Q: The target is 6565_t:CDS:1, with this sequence: MASQHVPFDPPAFLSLLIGASLVSFELYLDLFPEYQPPPVAALREFVGPDVCRGITYFVIVVHSLETLYVVKVLRSRGESDWKNILMWVVASLCLGLFGTYKLFKKTEDKTKKVE

The starting minibinder is: SLKDLIYEEAANILYEILKDPDDDDLSPDDYGIITLFLLLDVLRAEMVYNMIVIAISSPEFWELVYKEEFENN

Backbone model:
């Protein structure tokens, strides 16, 4: 058991809802044009498919870079439990900093768990 | 309202990160990068919200809704 453990500390519920819902809707808008009722298809055309695709690339690039940074920080702290690393990675890929911001707070205060 | 929630939550996140920074593991440059990432995440969230609000307020959008309905029928 690693002595330098950084347990996954879930984000505030509101952060989770905001991050997840807006990312999910945008990805649906860009990636699934065949499964859109008329108001959604009109939104996609109003915004423009190129703009929707650009936002998708923005999300993928930024969340990927954030995730690499999260892994770097976890590894530099000596975290070796791959299940814990995976939980942070999933949060980062799905939510960006809305899911992982608690990682960057002072580690000596990590005993202040939500639970 | 959702826009206000996005801003309030982002401000809370930034406050929590910066009030007790991890100065043993992370430099001030690292916190600059983290703040930039947060700003980019907020910008993306705001863009999605604003696209929806602008669209529903625009007659051009509703003309497109009718056009899409016609083509499906």
């Amino acid at each position: 058991m690693a002595s330098q453990h950084v347990p996954f500390d879930p984000p505030a519920f509101l952060s989770l809802l905001i991050g997840a819902s807006l990312v999910s809707f945008e990805l649906y808008l860009d990636l699934f044009p065949e499964y859109q009722p008329p108001p959604v298809a009109a939104l996609r055309e109003f915004v423009g498919p190129d703009v929707c695709r650009g936002i998708t690339y923005f999300v993928i690039v930024v969340h990927s870079l954030e995730t690499l940074y999260v892994v770097k920080v976890l590894r530099s702290r000596g975290e070796s439990d791959w299940k814990n690393i995976l939980m942070w990675v999933v949060a980062s890929l799905c939510l960006g900093l809305f899911g992982t911001y608690k990682l960057f707070k002072k580690t000596e205060d990590k005993t202040k768990k939500v639970e | 309202s959702l826009k206000d929630l996005i801003y309030e939550e982002a401000a809370n996140i930034l406050y929590e990160i910066l009030k007790d920074p991890d100065d043993d593991d992370l430099s001030p440059d690292d916190y600059g990068i983290i703040t930039l990432f947060l700003l980019l995440d907020v910008l993306r969230a705001e863009m999605v919200y604003n696209m929806i609000v602008i669209a529903i307020s625009s007659p051009e959008f509703w003309e497109l809704v009718y056009k899409e309905e016609f083509e499906n029928n």

A: Nothing here is measured: the structures and all effects on binding are computed predictions.

Q: Round 1 makes the binder mutations N12->R and F37->M. What happens?

A: The pair is predicted to stabilize the complex, and both carry forward. N12 has no lasting contact, whereas the longer arginine hydrogen-bonds to the target's S15 and Y101. M37 stays against the target's L65, E66 and Y69 but gives up L97. The new hydrogen bonds may explain the gain, though neither mutation is tested alone.

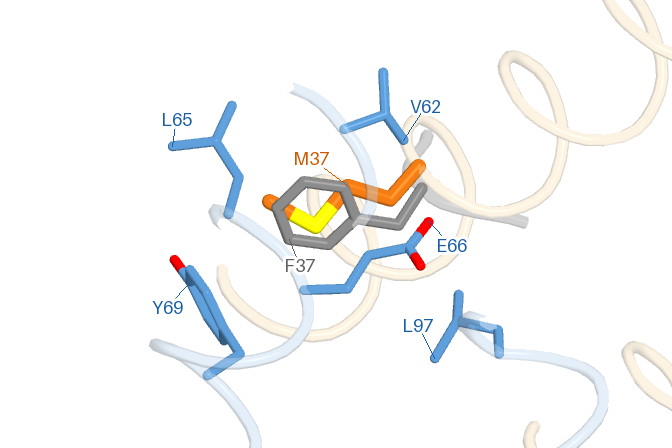
F37->M beside the target's L65, E66, Y69 and L97, with the old side chain in gray, the new in orange and target residues in blue. The close-ups each come from a single predicted structure, whose polar contacts are dashed; the text goes by what most predictions agree on, which may be fewer bonds.

Q: What do D30->V and I52->V do in round 2?

A: Their predicted effect is strongly negative, so both are dropped. D30 rests on the target's Y69 and forms a salt bridge with its K72; uncharged valine cannot make that bridge and only grazes Y69. Position 52 hardly meets the target either way, which makes D30 the likelier loss.

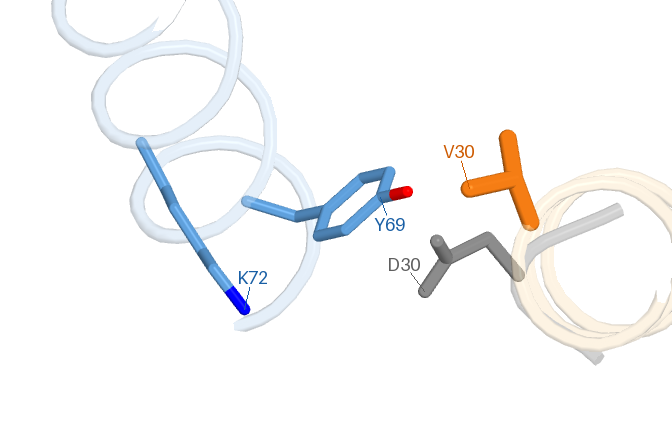
D30->V near the target's Y69 and K72.

Q: And E9->N with L64->F in round 3?

A: They are predicted to destabilize the complex and are not kept. The shorter N9 still hydrogen-bonds to the target's S15, but loses its backbone and no longer reaches L14 or F98. F64 retains the target's E45 while leaving A42 and F46, so a larger side chain here covers less.

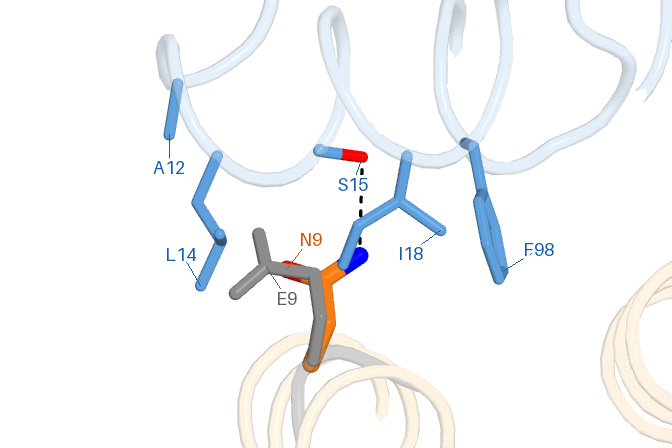
E9->N with the target's L14, S15, I18 and F98.

Q: How does round 4, E16->D and D24->P, compare?

A: Predicted stability is about the same, and the best design so far stands. Aspartate preserves the salt bridge to the target's K105, and binder position 24 stays clear of the target as either residue.

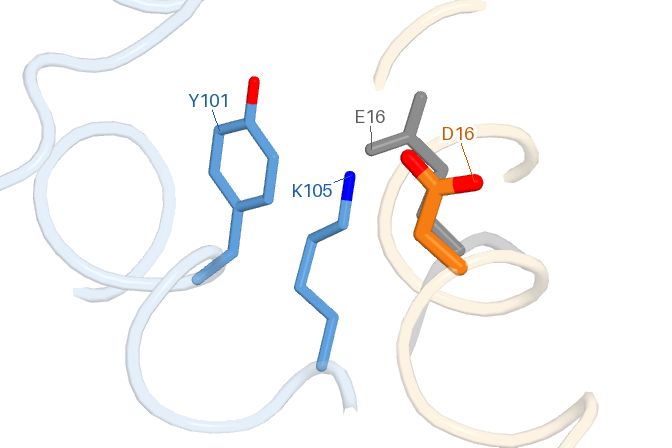
E16->D next to the target's Y101 and K105.

Q: Round 5 brings L5->Y and R12->K. What follows?

A: The predicted effect is negative, and neither stays. Y5 leaves the target's L14 and merely brushes I18. K12 keeps the positive charge but loses the hydrogen bonds to the target's S15 and Y101, suggesting that arginine's reach and branched tip matter more than charge.

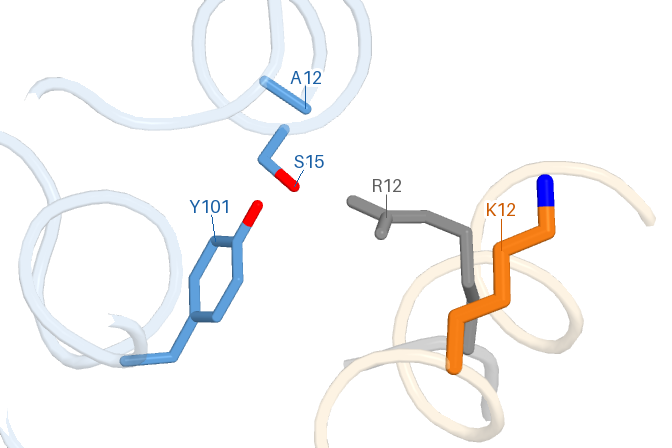
R12->K near the target's S15 and Y101.

Q: What about L38->I and E68->A in round 6?

A: This pair is predicted to destabilize the complex and is set aside. Isoleucine meets the target's L97 as leucine does. Alanine retains the target's P38 but is too short for A41 and A42, so glutamate may be useful here for its carbon chain.

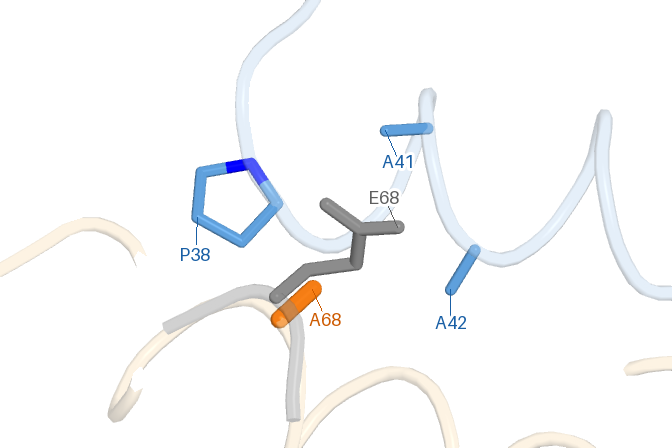
E68->A beside the target's P38, A41 and A42.

Q: In round 7, what comes of D30->F and E68->P?

A: A large destabilization is predicted, and both are rejected. F30 lies against the target's Y69, V73 and F104, at the expense of the K72 salt bridge. P68 loses touch with the target, and proline may also distort the binder's third helix.

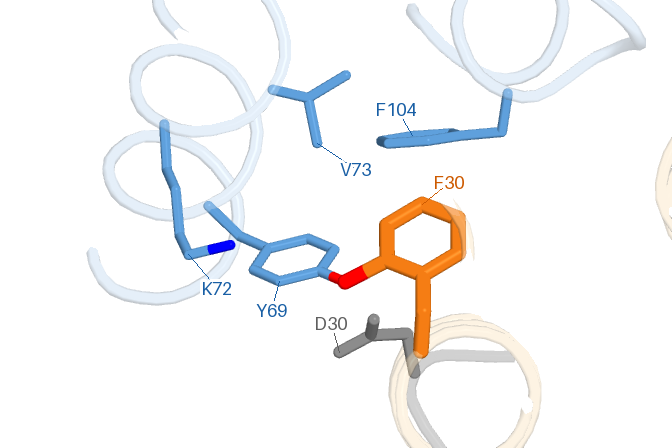
D30->F among the target's Y69, K72, V73 and F104.

Q: Round 8 has D22->E and D30->Y. What is the result?

A: The predicted effect is negative, so the best design so far is unchanged. E22 loses the salt bridge that D22 makes with the target's R77. Y30 hydrogen-bonds to R77 and touches Y69 and F104, but forfeits the bridge to K72. Each replacement of D30 removes that charge pair, a plausible shared cause, although each comes with another mutation.

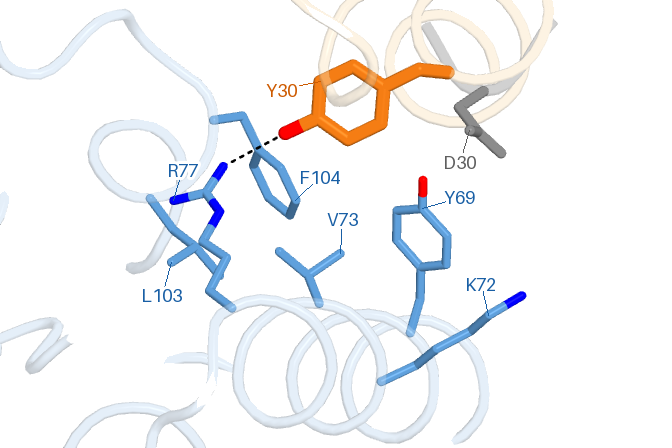
D30->Y with the target's Y69, K72, R77 and F104.

Q: How do R44->E and A45->L fare in round 9?

A: Together they are predicted to stabilize the complex, and they join the best design so far. E44 trades a salt bridge with the target's E26 for a hydrogen bond to H63, while staying against F58 and V59. Where alanine touches only the target's L22, leucine also reaches G19 and F98. Filling that nonpolar space probably helps, but the two contributions cannot be separated.

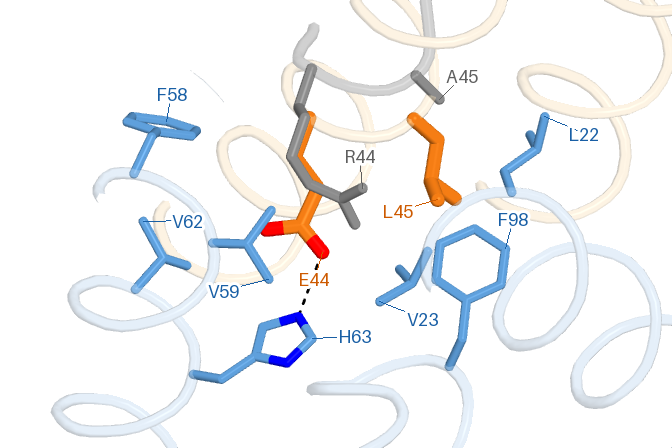
R44->E and A45->L among the target's L22, F58, V59, H63 and F98.

Q: What do D24->S and E69->I change in round 10?

A: Little, by prediction, and they are not adopted. Binder position 24 again makes no lasting contact, and isoleucine sits against the target's P38 just as glutamate does.

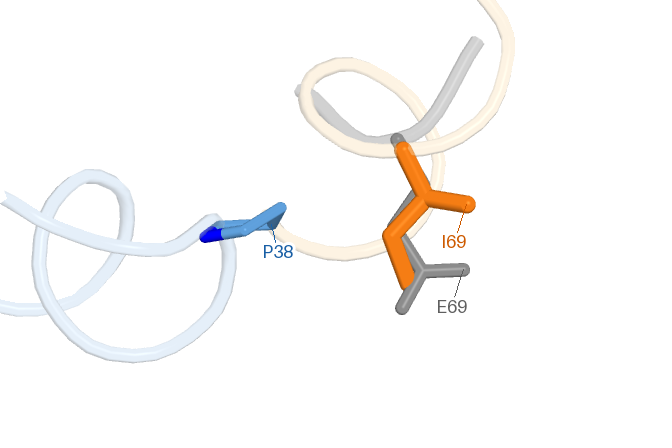
E69->I beside the target's P38.

Q: And round 11, with I6->K and L26->H?

A: They are predicted to destabilize the complex sharply and are discarded. I6 covers the target's L22 and L26 its F104; lysine leaves L22, and histidine only skims F104. Both put polar groups where hydrophobic surfaces meet, which probably accounts for the loss.

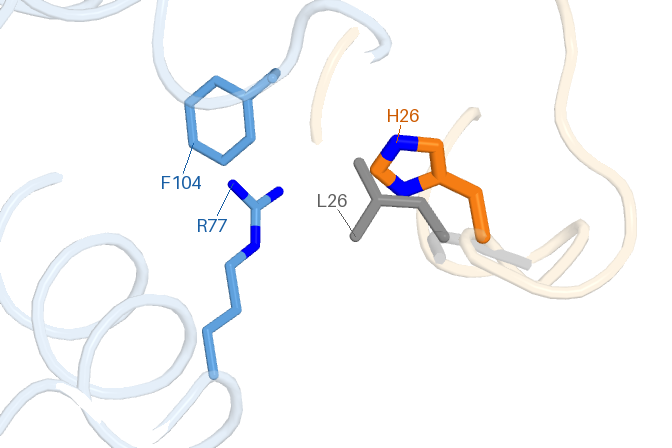
L26->H near the target's R77 and F104.

Q: What happens with E60->P and F61->R in round 12?

A: The predicted effect is strongly negative, and neither carries forward. F61 spans the target's A42, L43 and F46, but arginine keeps only F46 and brings charge to a nonpolar patch. E60 has little contact to lose, though proline could disturb the local backbone.

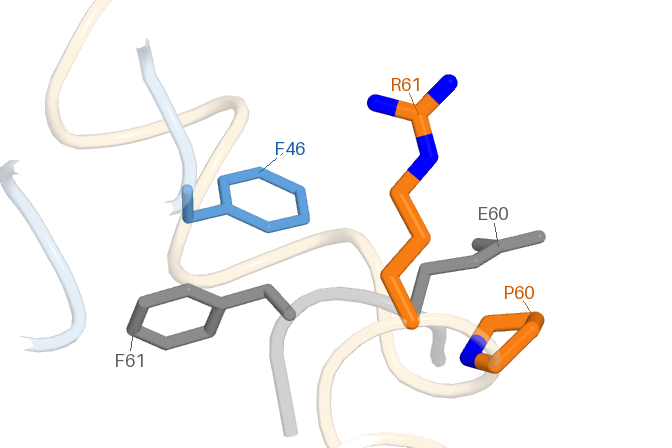
F61->R and E60->P near the target's F46, with the old binder laid onto the new pose.

Q: Round 13 introduces D23->F and I54->K. How does it go?

A: Here the predicted effect is positive, giving a new best design so far. D23 only grazes the target's K106, F23 has no lasting contact, and K54 lies against the target's F46 as isoleucine does. Elsewhere the binder's D30 regains its bridge to K72, absent from the round 9 design, but the mutated residues' own contacts do not explain the gain.

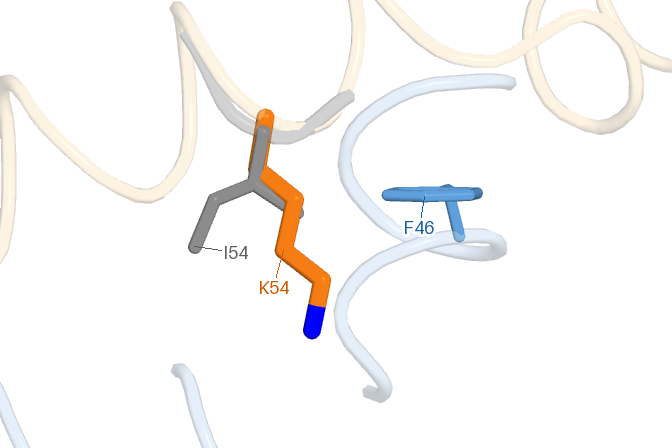
I54->K beside the target's F46.

Q: What about I17->Y and A55->E in round 14?

A: The complex is predicted to be greatly destabilized, so both are dropped. Tyrosine keeps the target's F104 but loses Y101, where isoleucine touches both. E55 still meets the target's F46, now with a charged group near the ring. Either could be responsible.

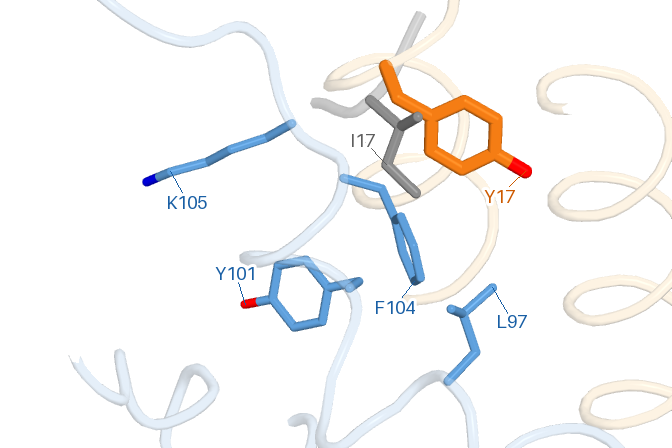
I17->Y with the target's Y101 and F104.

Q: In round 15, what do M37->F and V48->F do?

A: Their predicted effect is negative, and they are not retained. F37 adds the target's L65 to methionine's contacts, and F48 extends from the target's L22 and E26 to F25 and L29. Broader contact does not bring a better prediction; the rings may be too bulky, though the contacts alone do not show this.

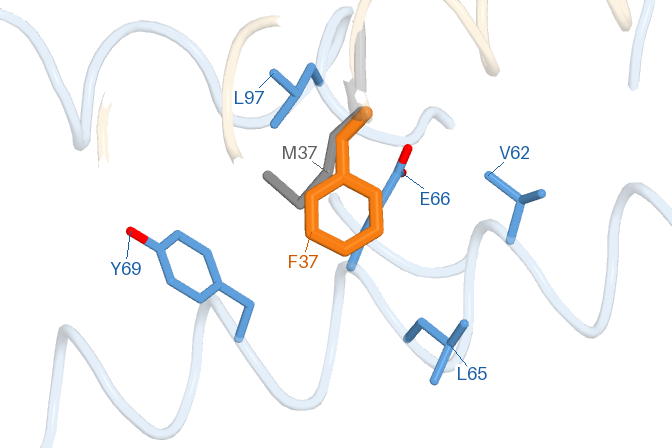
M37->F among the target's L65, E66, Y69 and L97.

Q: How does round 16, E16->D with E44->Y, turn out?

A: Predicted stability is essentially unchanged, so the best design so far remains. D16 touches the target's K105, this time without a salt bridge. Y44 keeps the target's F58 and V59, adds V23 and I55, and hydrogen-bonds to E26 instead of H63. Position 44 therefore seems not to require an acid.

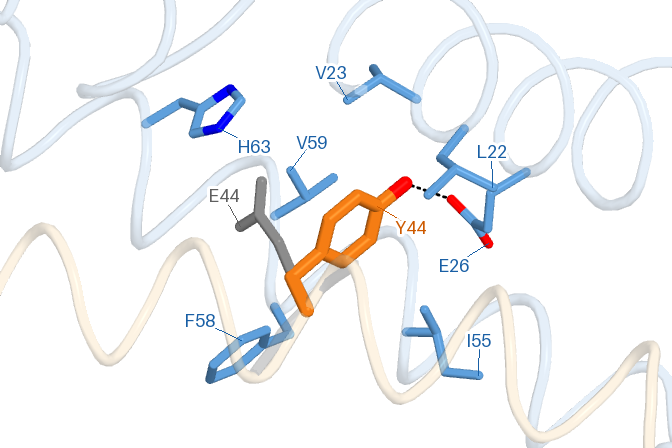
E44->Y among the target's V23, E26, I55, F58, V59 and H63.

Q: And D22->S with L38->D in round 17?

A: They are predicted to destabilize the complex and are left out. Serine loses D22's contact with the target's K106. D38 stays by the target's L97 but loses F98, and a charge is probably costly on this hydrophobic surface.

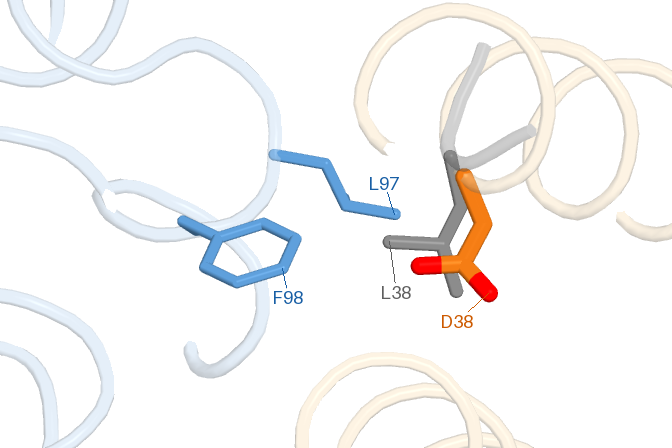
L38->D beside the target's L97 and F98.

Q: Which design is best overall?

A: The one from round 13, carrying N12->R, D23->F, F37->M, R44->E, A45->L and I54->K. It is predicted to form a far more stable complex than the starting design, and its modelled interface is confident.

Its sequence is: SLKDLIYEEAARILYEILKDPDFDDLSPDDYGIITLMLLLDVLELEMVYNMIVKAISSPEFWELVYKEEFENN

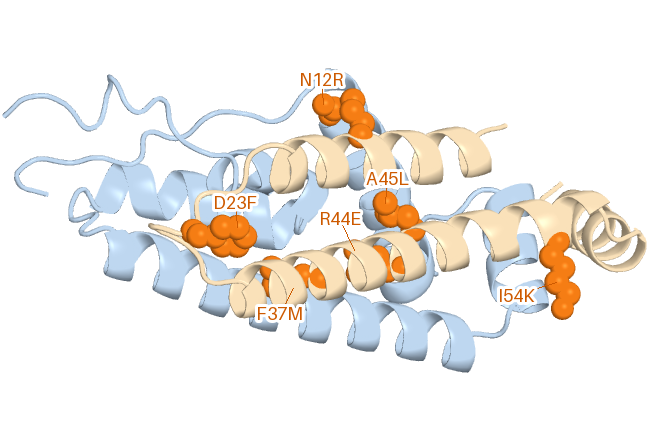
The whole final complex, with the target in pale blue, the binder in pale orange and side chains that differ from the start as orange spheres.

Q: What does this target want from a binder?

A: The predictions favor a broad hydrophobic interface of moderately sized side chains. The binder's I6, L45 and V48 cover the target's L22; I13, I17, L26 and L38 meet its L97, F98, Y101 and F104 patch; and M37 lies against its Y69. At the other end, the binder's F61, L64 and small A55 gather around the target's F46, with the long E68 beside A41 and A42.

Among polar contacts, they favor the binder's E9 and R12 for hydrogen bonds to the target's S15, and aspartate at 30 facing its K72. Binder position 44 accepts glutamate or tyrosine, each combining packing with a hydrogen bond, 16 accepts either acid, and 24 and 69 appear tolerant.

Since mutations come in pairs, the cautions are inferences: avoid charged or polar replacements at binder positions 6, 26, 38, 55 and 61, removal of the acid at 30, proline at 60 or 68, and aromatic rings at 5, 17, 48 or 64.